# Side-chain variants of a minibinder against a Litoreibacter YdhG-like protein

A site that mixes positive charges, aromatic rings and small polar loop residues poses a chemical problem: a binder has to cover the nonpolar surfaces while compensating each polar group for the water it displaces. The YdhG-like domain-containing protein from Litoreibacter presented such a site to a helical minibinder of 63 residues.

Target sequence: MTVALNDPPYDVEAAFAALSPEVALALRSVRTQILRTAQELEGVGPIHETLKWGEPAYLTQSPKSGTTLRLGQVGGSAAIFVPCSTTIIEDARAIFGDVSDLSGKRGLILGGDGQMLDHVIRAALTYHSRKRVSGATRGGPDRR

Starting binder sequence: NHENEEPEEREERLEEKAEDLEELGEDILDYLDFRDAKGTVTDGEFAAQMRKFAARRRRILAQ

This is the structural model for those sequences.
Amino acid sequence: MTVALNDPPYDVEAAFAALSPEVALALRSVRTQILRTAQELEGVGPIHETLKWGEPAYLTQSPKSGTTLRLGQVGGSAAIFVPCSTTIIEDARAIFGDVSDLSGKRGLILGGDGQMLDHVIRAALTYHSRKRVSGATRGGPDRR
Amino acid sequence: NHENEEPEEREERLEEKAEDLEELGEDILDYLDFRDAKGTVTDGEFAAQMRKFAARRRRILAQ
């Protein structure tokens, strides 16, 4: 997909520019993937790009379909984070195994297989809309 | 401010309020994790952020 994306707001651009070149390159690539994935997913509207705690962050707003993705570092390695109150990292661990790229409550350390990154991004962008659908089906057709 | 609100409008407003409160809770926990991982957040910065969360909570509750 080659759809043009907006440049980051000046404060977000400054945050990328303050990182080492290697980390900034990796995180800008993740930024592109987040924004393109949001355009592709049904029920996810425009993403609000801002800073959370000084780090680039990506929020759903209209509708509030998902939770926040935040870009940062773990031990100097580029990483993405989701709020620790979500099940996203635990769900990824169940699917992909307990690999070192999954960092407890911190999220996903970049540099591995892109399948985990794609999974975490999609899960975050639809976290609240997906959760509502799952909750509605728990009392489902199992009549006993 | 909600004197002439229809029942359906009230339900939408309360649903948005609940979503906003859930998002606030997620952000608070995320900030605490960020602070612990960063290790350089000063007491002044922490207090300022807590005041921002409190103000945001008041705004949501007033909706």

All structures and outcomes described here were predicted, and none rests on a binding measurement. Mutations were always in the binder, and each variant was compared with its parent sequence, the best design up to that point.

## 1. p.Asp27His and p.Tyr31Phe

Binder Asp27 formed a salt bridge with target Lys52 and, like binder Tyr31, lay against target Trp53. The variant was predicted to bind far less strongly than the parent sequence. It had no reliable pose. Loss of the charge pair was a plausible cause, although the two mutations were not separated here.

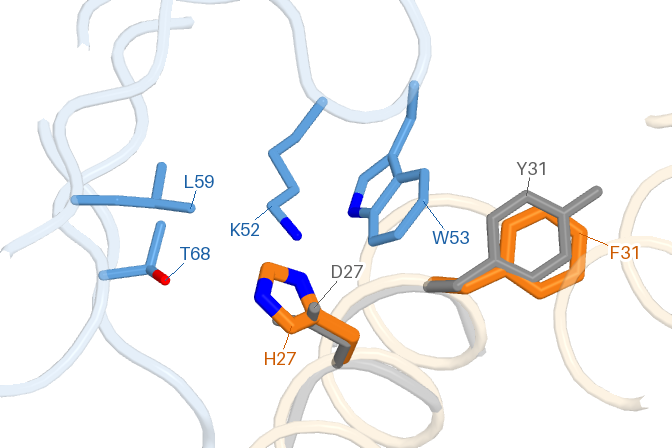
Mutations p.Asp27His and p.Tyr31Phe overlaid on the parent pose near target Lys52 and Trp53, with old side chains gray, new ones orange and target residues blue. In every panel, a dashed line is a polar contact in that particular model; the text counts only contacts that most of the models share.

## 2. p.Glu23Ile

Binder Glu23 paired with the charge of target Lys64. Owing to p.Glu23Ile, the modelled complex strengthened, and this variant became the parent sequence. Ile23 rested against target His128, suggesting that covering the ring was worth more than the salt bridge. Nearby, binder Asp30 exchanged its hydrogen bond to target Trp53 for packing, and binder Phe53 eased away from that tryptophan.

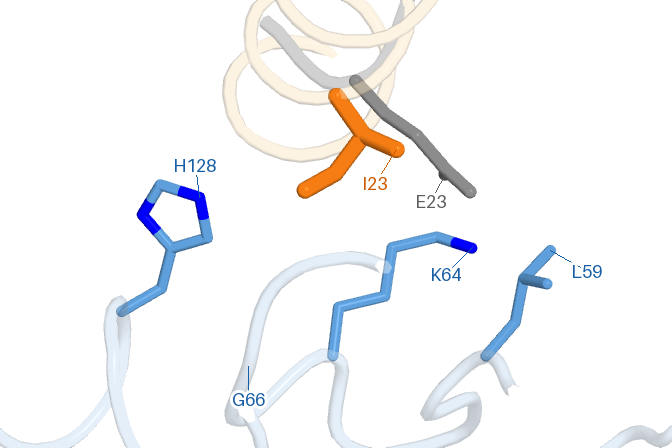
Mutation p.Glu23Ile beside target Lys64 and His128.

## 3. p.Glu19Tyr and p.Phe34Ala

Binder Glu19 made a salt bridge with target Arg132, while binder Phe34 covered target Trp53 and Glu55. When the pair of mutations was tried, binding dropped sharply, per the model. No dependable placement emerged. Alanine probably left the surface under the phenyl ring uncovered, though the tyrosine may also have contributed.

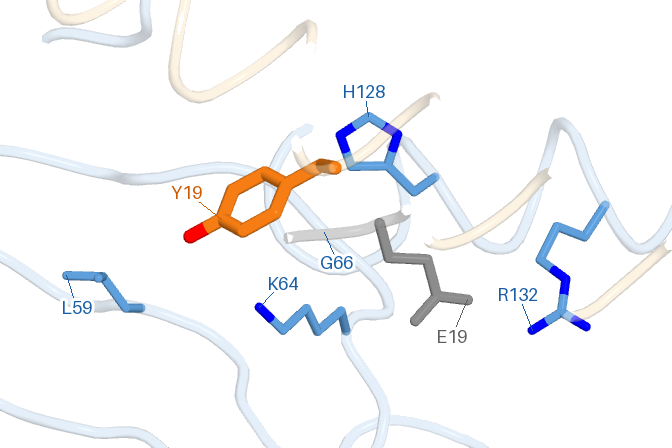
Mutation p.Glu19Tyr near target Lys64, His128 and Arg132.

## 4. p.Glu22Tyr and p.Tyr31Met

Binder Glu22 contacted target His128 and paired with target Lys131, and binder Tyr31 met target Trp53. Introducing both mutations greatly lowered predicted affinity. The bound arrangement was uncertain. A salt bridge and an aromatic contact had been removed together, and either loss could have mattered.

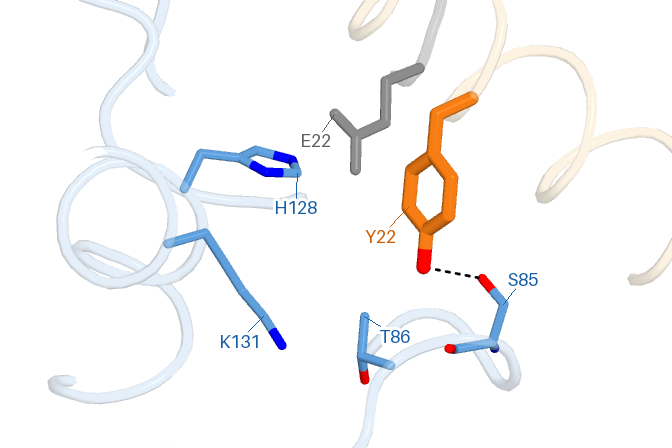
Mutation p.Glu22Tyr near target His128 and Lys131.

## 5. p.Leu29Ser and p.Asp33Ser

Binder Leu29 only grazed target Cys84 and Ser85, and binder Asp33 leaned on that cysteine. The variant bound more strongly in the prediction, and both serines were carried forward. Ser29 hydrogen-bonded to the backbone and side chain of target Ser85, Ser33 brushed target Cys84 and Arg106, and binder Glu26 gained contact with target Thr86. Smaller side chains may have fitted this loop better, but neither mutation could be credited alone.

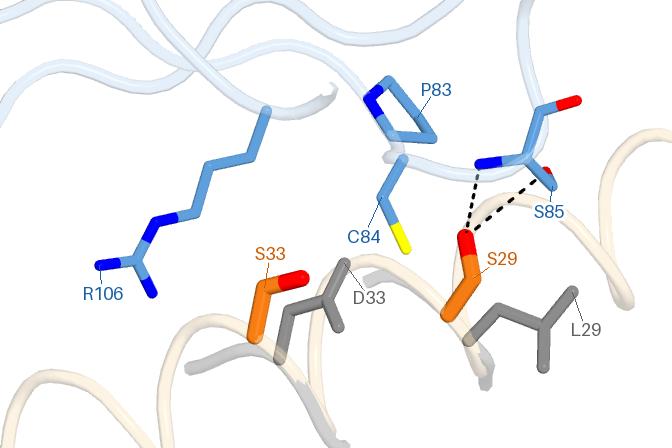
Mutations p.Leu29Ser and p.Asp33Ser beside target Cys84, Ser85 and Arg106.

## 6. p.Tyr31Phe and p.Phe34Tyr

Both original binder rings lay against target Trp53, and Phe34 also reached target Glu55. With these mutations, the modelled complex stayed about as stable as before, and the parent sequence was retained. The packing persisted, while Tyr34 added a hydrogen bond to the backbone of target Trp53 and contact with target Arg70. The rings apparently mattered more than which one carried a hydroxyl. The tolerance of Phe31 also pointed to p.Asp27His as the likelier problem in variant 1.

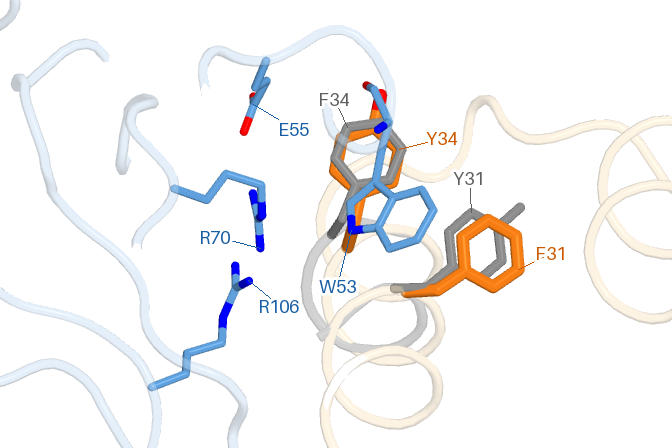
Mutations p.Tyr31Phe and p.Phe34Tyr around target Trp53, Glu55 and Arg70.

## 7. p.Tyr31Thr

Binder Tyr31 rested on the indole of target Trp53. Threonine was tried, and computed binding fell steeply. No credible pose was found, probably because this short, beta-branched residue could not replace the ring's surface and is poorly suited to a helix.

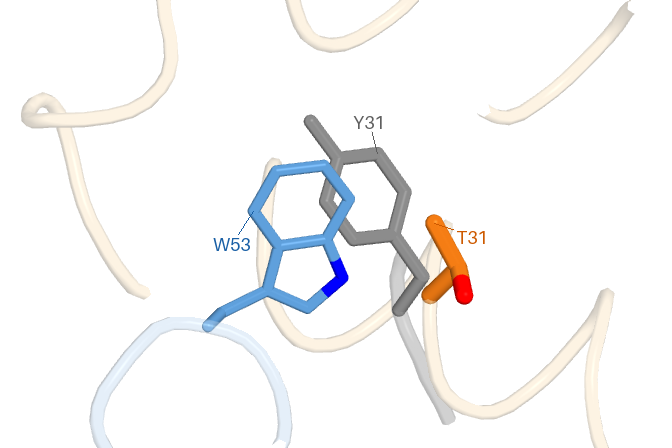
Mutation p.Tyr31Thr beside target Trp53.

## 8. p.Ser29Arg

Binder Ser29 hydrogen-bonded to target Ser85. Introducing arginine kept predicted affinity about level, so the parent sequence stood. Arg29 merely skimmed target Cys84 and Ser85, binder Glu26 lost its packing with target Thr86, and binder Asp27 gained packing with target Trp53. The serine's hydrogen bonds thus seemed dispensable, and may not have explained the gain in variant 5.

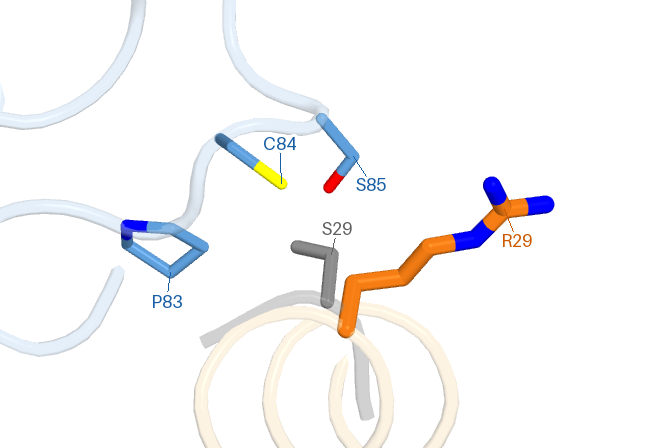
Mutation p.Ser29Arg beside target Pro83, Cys84 and Ser85.

## 9. p.Glu26Val

Binder Glu26 hydrogen-bonded to target Thr67 and His128 while nestling against target Pro83, Thr86 and His128. The valine variant was predicted to bind much less strongly than the parent sequence. It could not be placed reliably, consistent with valine lacking both the reach and the hydrogen-bond acceptors of glutamate.

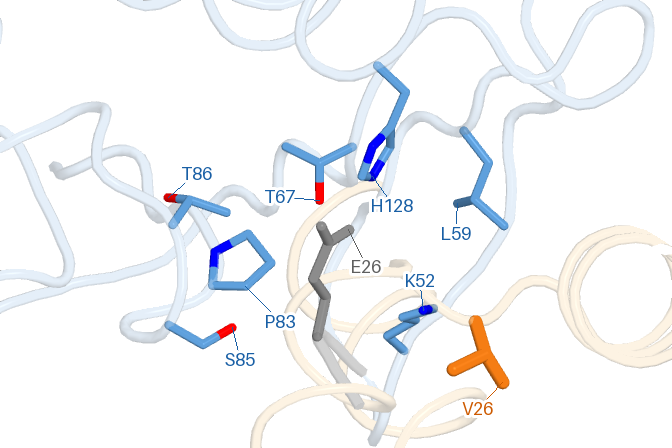
Mutation p.Glu26Val overlaid on the parent pose near target Thr67, Pro83, Thr86 and His128.

## 10. p.Glu26Tyr

The same binder glutamate, linking target Thr67 and His128, was replaced by an aromatic residue. Owing to p.Glu26Tyr, the predicted complex weakened greatly. Tyr26 packed against target Thr67, Pro83, Thr86 and Tyr127 without the former hydrogen bonds, and binder Glu19 replaced binder Glu22 against target His128. Bulk appeared to be no substitute for the carboxylate.

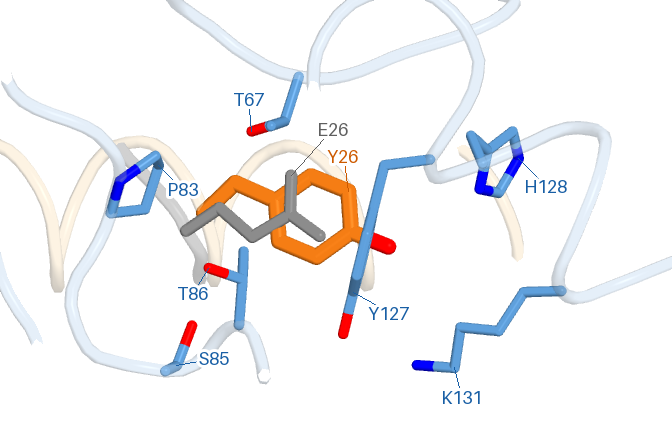
Mutation p.Glu26Tyr among target Thr67, Pro83, Thr86, Tyr127 and His128.

## 11. p.Ala37Glu

Binder Ala37 scarcely reached target Arg106. Glutamate was tried, and binding held steady, per the model, leaving the parent sequence unchanged. Glu37 made only glancing contact with target Gln73, Val74 and Arg106 and formed no salt bridge, suggesting a position at the rim of the site.

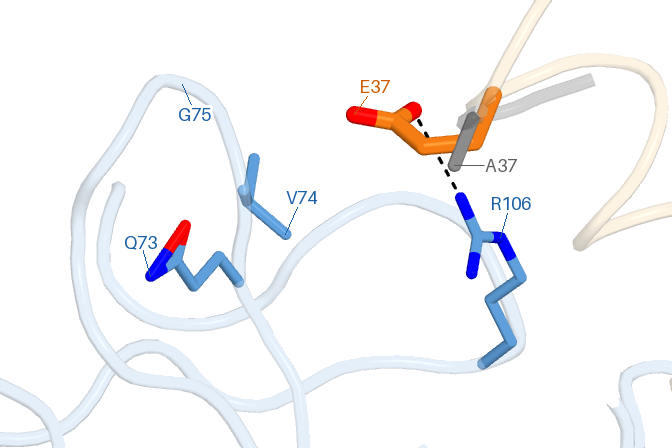
Mutation p.Ala37Glu near target Gln73, Val74 and Arg106.

## 12. p.Glu19Leu

Binder Glu19 formed salt bridges with target Arg132 and Arg138. Introducing leucine raised predicted affinity by a large margin, and the variant became the parent sequence. Leu19 settled against target Lys64 and His128, one helical turn from binder Ile23. The two aliphatic residues probably formed a continuous nonpolar patch, whereas the lost charge pairs may have contributed little in water.

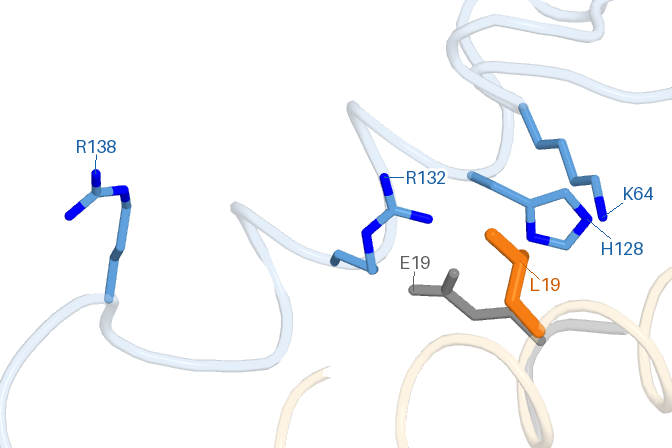
Mutation p.Glu19Leu among target Lys64, His128, Arg132 and Arg138.

## 13. p.Asp30Glu

Binder Asp30 paired with target Arg70 and touched target Trp53 and Pro83. The variant was computed to bind less strongly than the parent sequence. Glu30 kept those partners and added a salt bridge to target Arg106, so its own contacts did not explain the decline. Binder Arg56 came close to target Lys52, a possible source of repulsion.

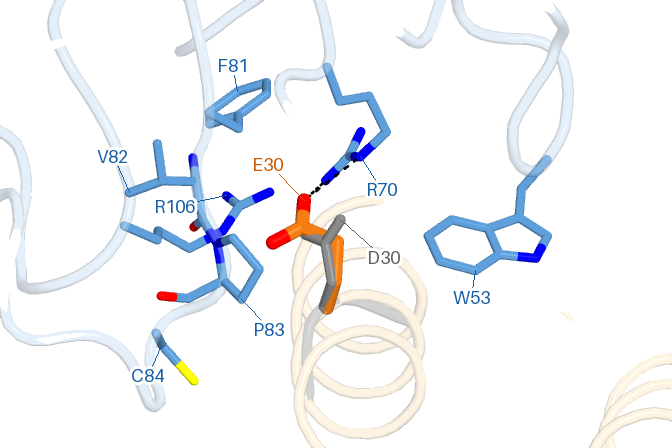
Mutation p.Asp30Glu among target Trp53, Arg70, Pro83 and Arg106.

## 14. p.Glu26Asp and p.Asp27Pro

Binder Glu26 hydrogen-bonded to target Thr67 and His128, and binder Asp27 paired with target Lys52. Owing to these mutations, the modelled complex weakened severely. No trustworthy pose remained. Aspartate may have fallen short of its partners, while proline removed a charge and probably distorted the helix; their shares could not be separated.

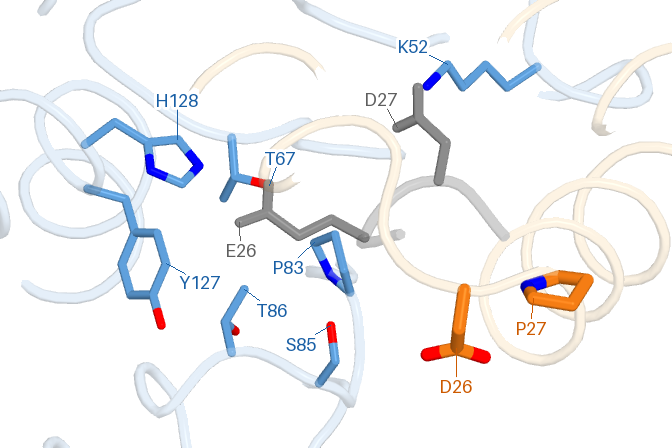
Mutations p.Glu26Asp and p.Asp27Pro overlaid on the parent pose near target Lys52, Thr67 and His128.

## 15. p.Phe34Arg

Binder Phe34 lay across target Trp53 and Glu55. Arginine was tried, and predicted binding dropped far below that of the parent sequence. The binding geometry was unresolved. Losing the ring was a likely cause, in line with variants 3 and 6, and positive charge near target Arg70 and Arg106 may have added to the cost.

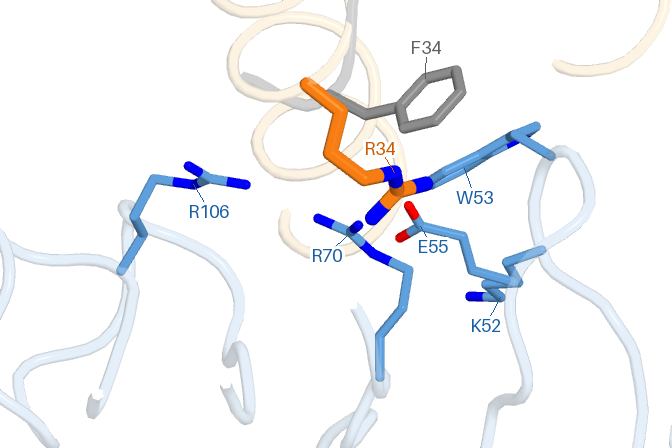
Mutation p.Phe34Arg overlaid on the parent pose near target Trp53, Glu55, Arg70 and Arg106.

## 16. p.Tyr31Leu

Binder Tyr31 met the ring of target Trp53. Introducing leucine lowered the expected affinity. Leu31 still packed there, but binder Asp27 lost its salt bridge to target Lys52, and the hydrogen bond to target Trp53 passed from binder Gln49 to binder Asp30. Leucine seemed only a partial substitute for an aromatic ring.

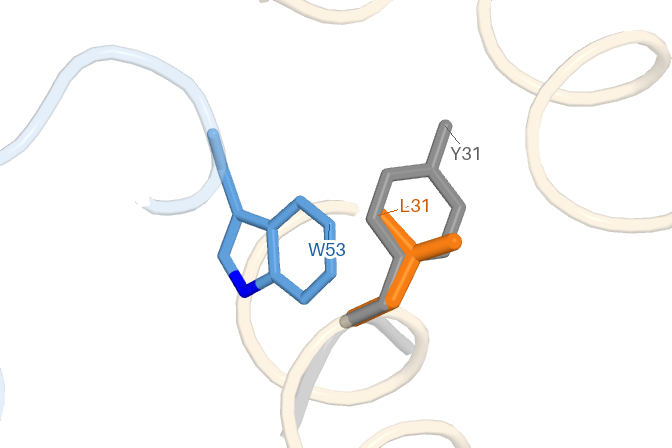
Mutation p.Tyr31Leu beside target Trp53.

## 17. p.Glu26Tyr and p.Phe53Trp

Binder Glu26 linked target Thr67 and His128, while binder Phe53, on the second helix, lightly touched target Trp53. The variant bound far less strongly in the prediction. It had no convincing pose. Since p.Glu26Tyr had been very costly alone, it could have accounted for the loss, leaving the effect of p.Phe53Trp unknown.

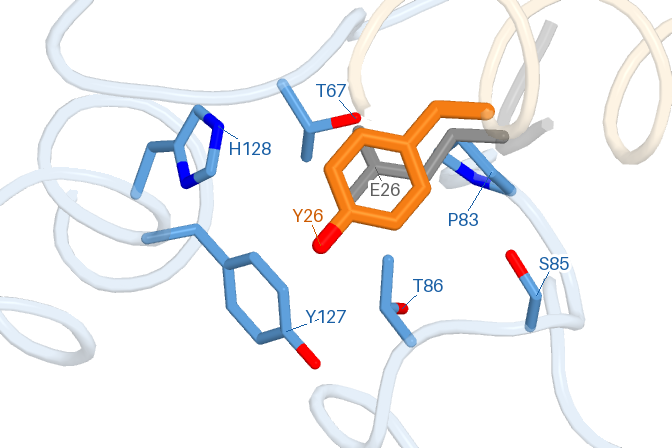
Mutation p.Glu26Tyr near target Thr67, Pro83, Tyr127 and His128.

## 18. p.Glu22Ser and p.Asp30Ile

Binder Glu22 touched target His128 and paired with target Lys131; binder Asp30 touched target Trp53 and Pro83 and paired with target Arg70. When both mutations were tried, modelled binding fell heavily. Ser22 hardly reached the histidine, and Ile30 packed against target Trp53, Thr68, Arg70 and Pro83. Binder Phe34 lost contact with target Glu55, and binder Gln49 lost its hydrogen bond to target Trp53. The added packing probably could not repay the loss of both salt bridges.

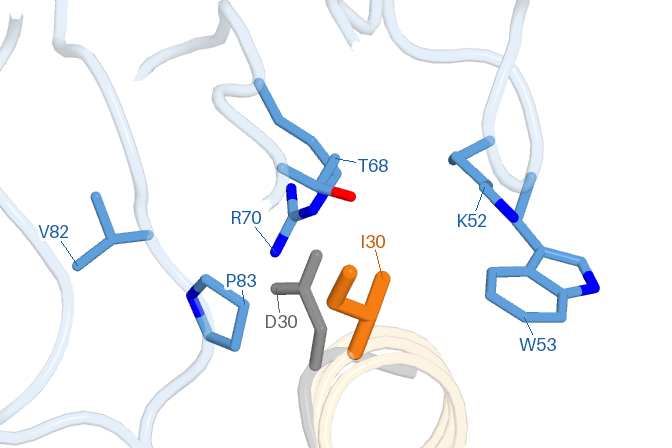
Mutation p.Asp30Ile among target Trp53, Thr68, Arg70 and Pro83.

## The best design and what the predictions favored

Variant 12 was the best overall, carrying p.Glu19Leu, p.Glu23Ile, p.Leu29Ser and p.Asp33Ser. It was predicted to bind far better than the starting design, with a confidently modelled interface.

Final binder sequence: NHENEEPEEREERLEEKALDLEILGEDISDYLSFRDAKGTVTDGEFAAQMRKFAARRRRILAQ

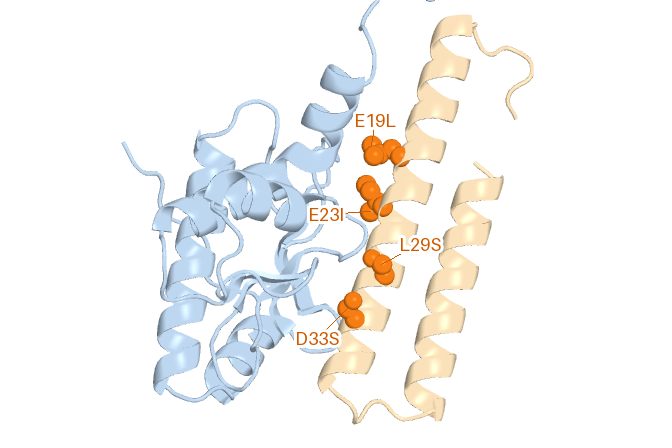
The final complex, with the target pale blue, the binder pale orange and side chains that differ from the start as orange spheres.

The predictions favored an interface carried by the binder's first helix, with nonpolar patches flanking an acidic center. At one end, binder Leu19 and Ile23 covered target Lys64 and His128 and outperformed glutamates. At the other, target Trp53 was best served by aromatic rings at binder positions 31 and 34.

Between these patches, the predictions favored binder Glu26 for hydrogen bonds to target Thr67 and His128, and binder Asp30 for pairing with target Arg70. Binder Asp27 and Glu22, facing target Lys52 and Lys131 respectively, also seemed worth keeping, though each was changed only alongside another mutation. Serines at binder positions 29 and 33 helped as a pair, while position 29 tolerated arginine and position 37 glutamate. The changes to avoid, on these predictions, were removing either aromatic ring, replacing Glu26, lengthening Asp30, and trading the central acids for uncharged or helix-breaking residues.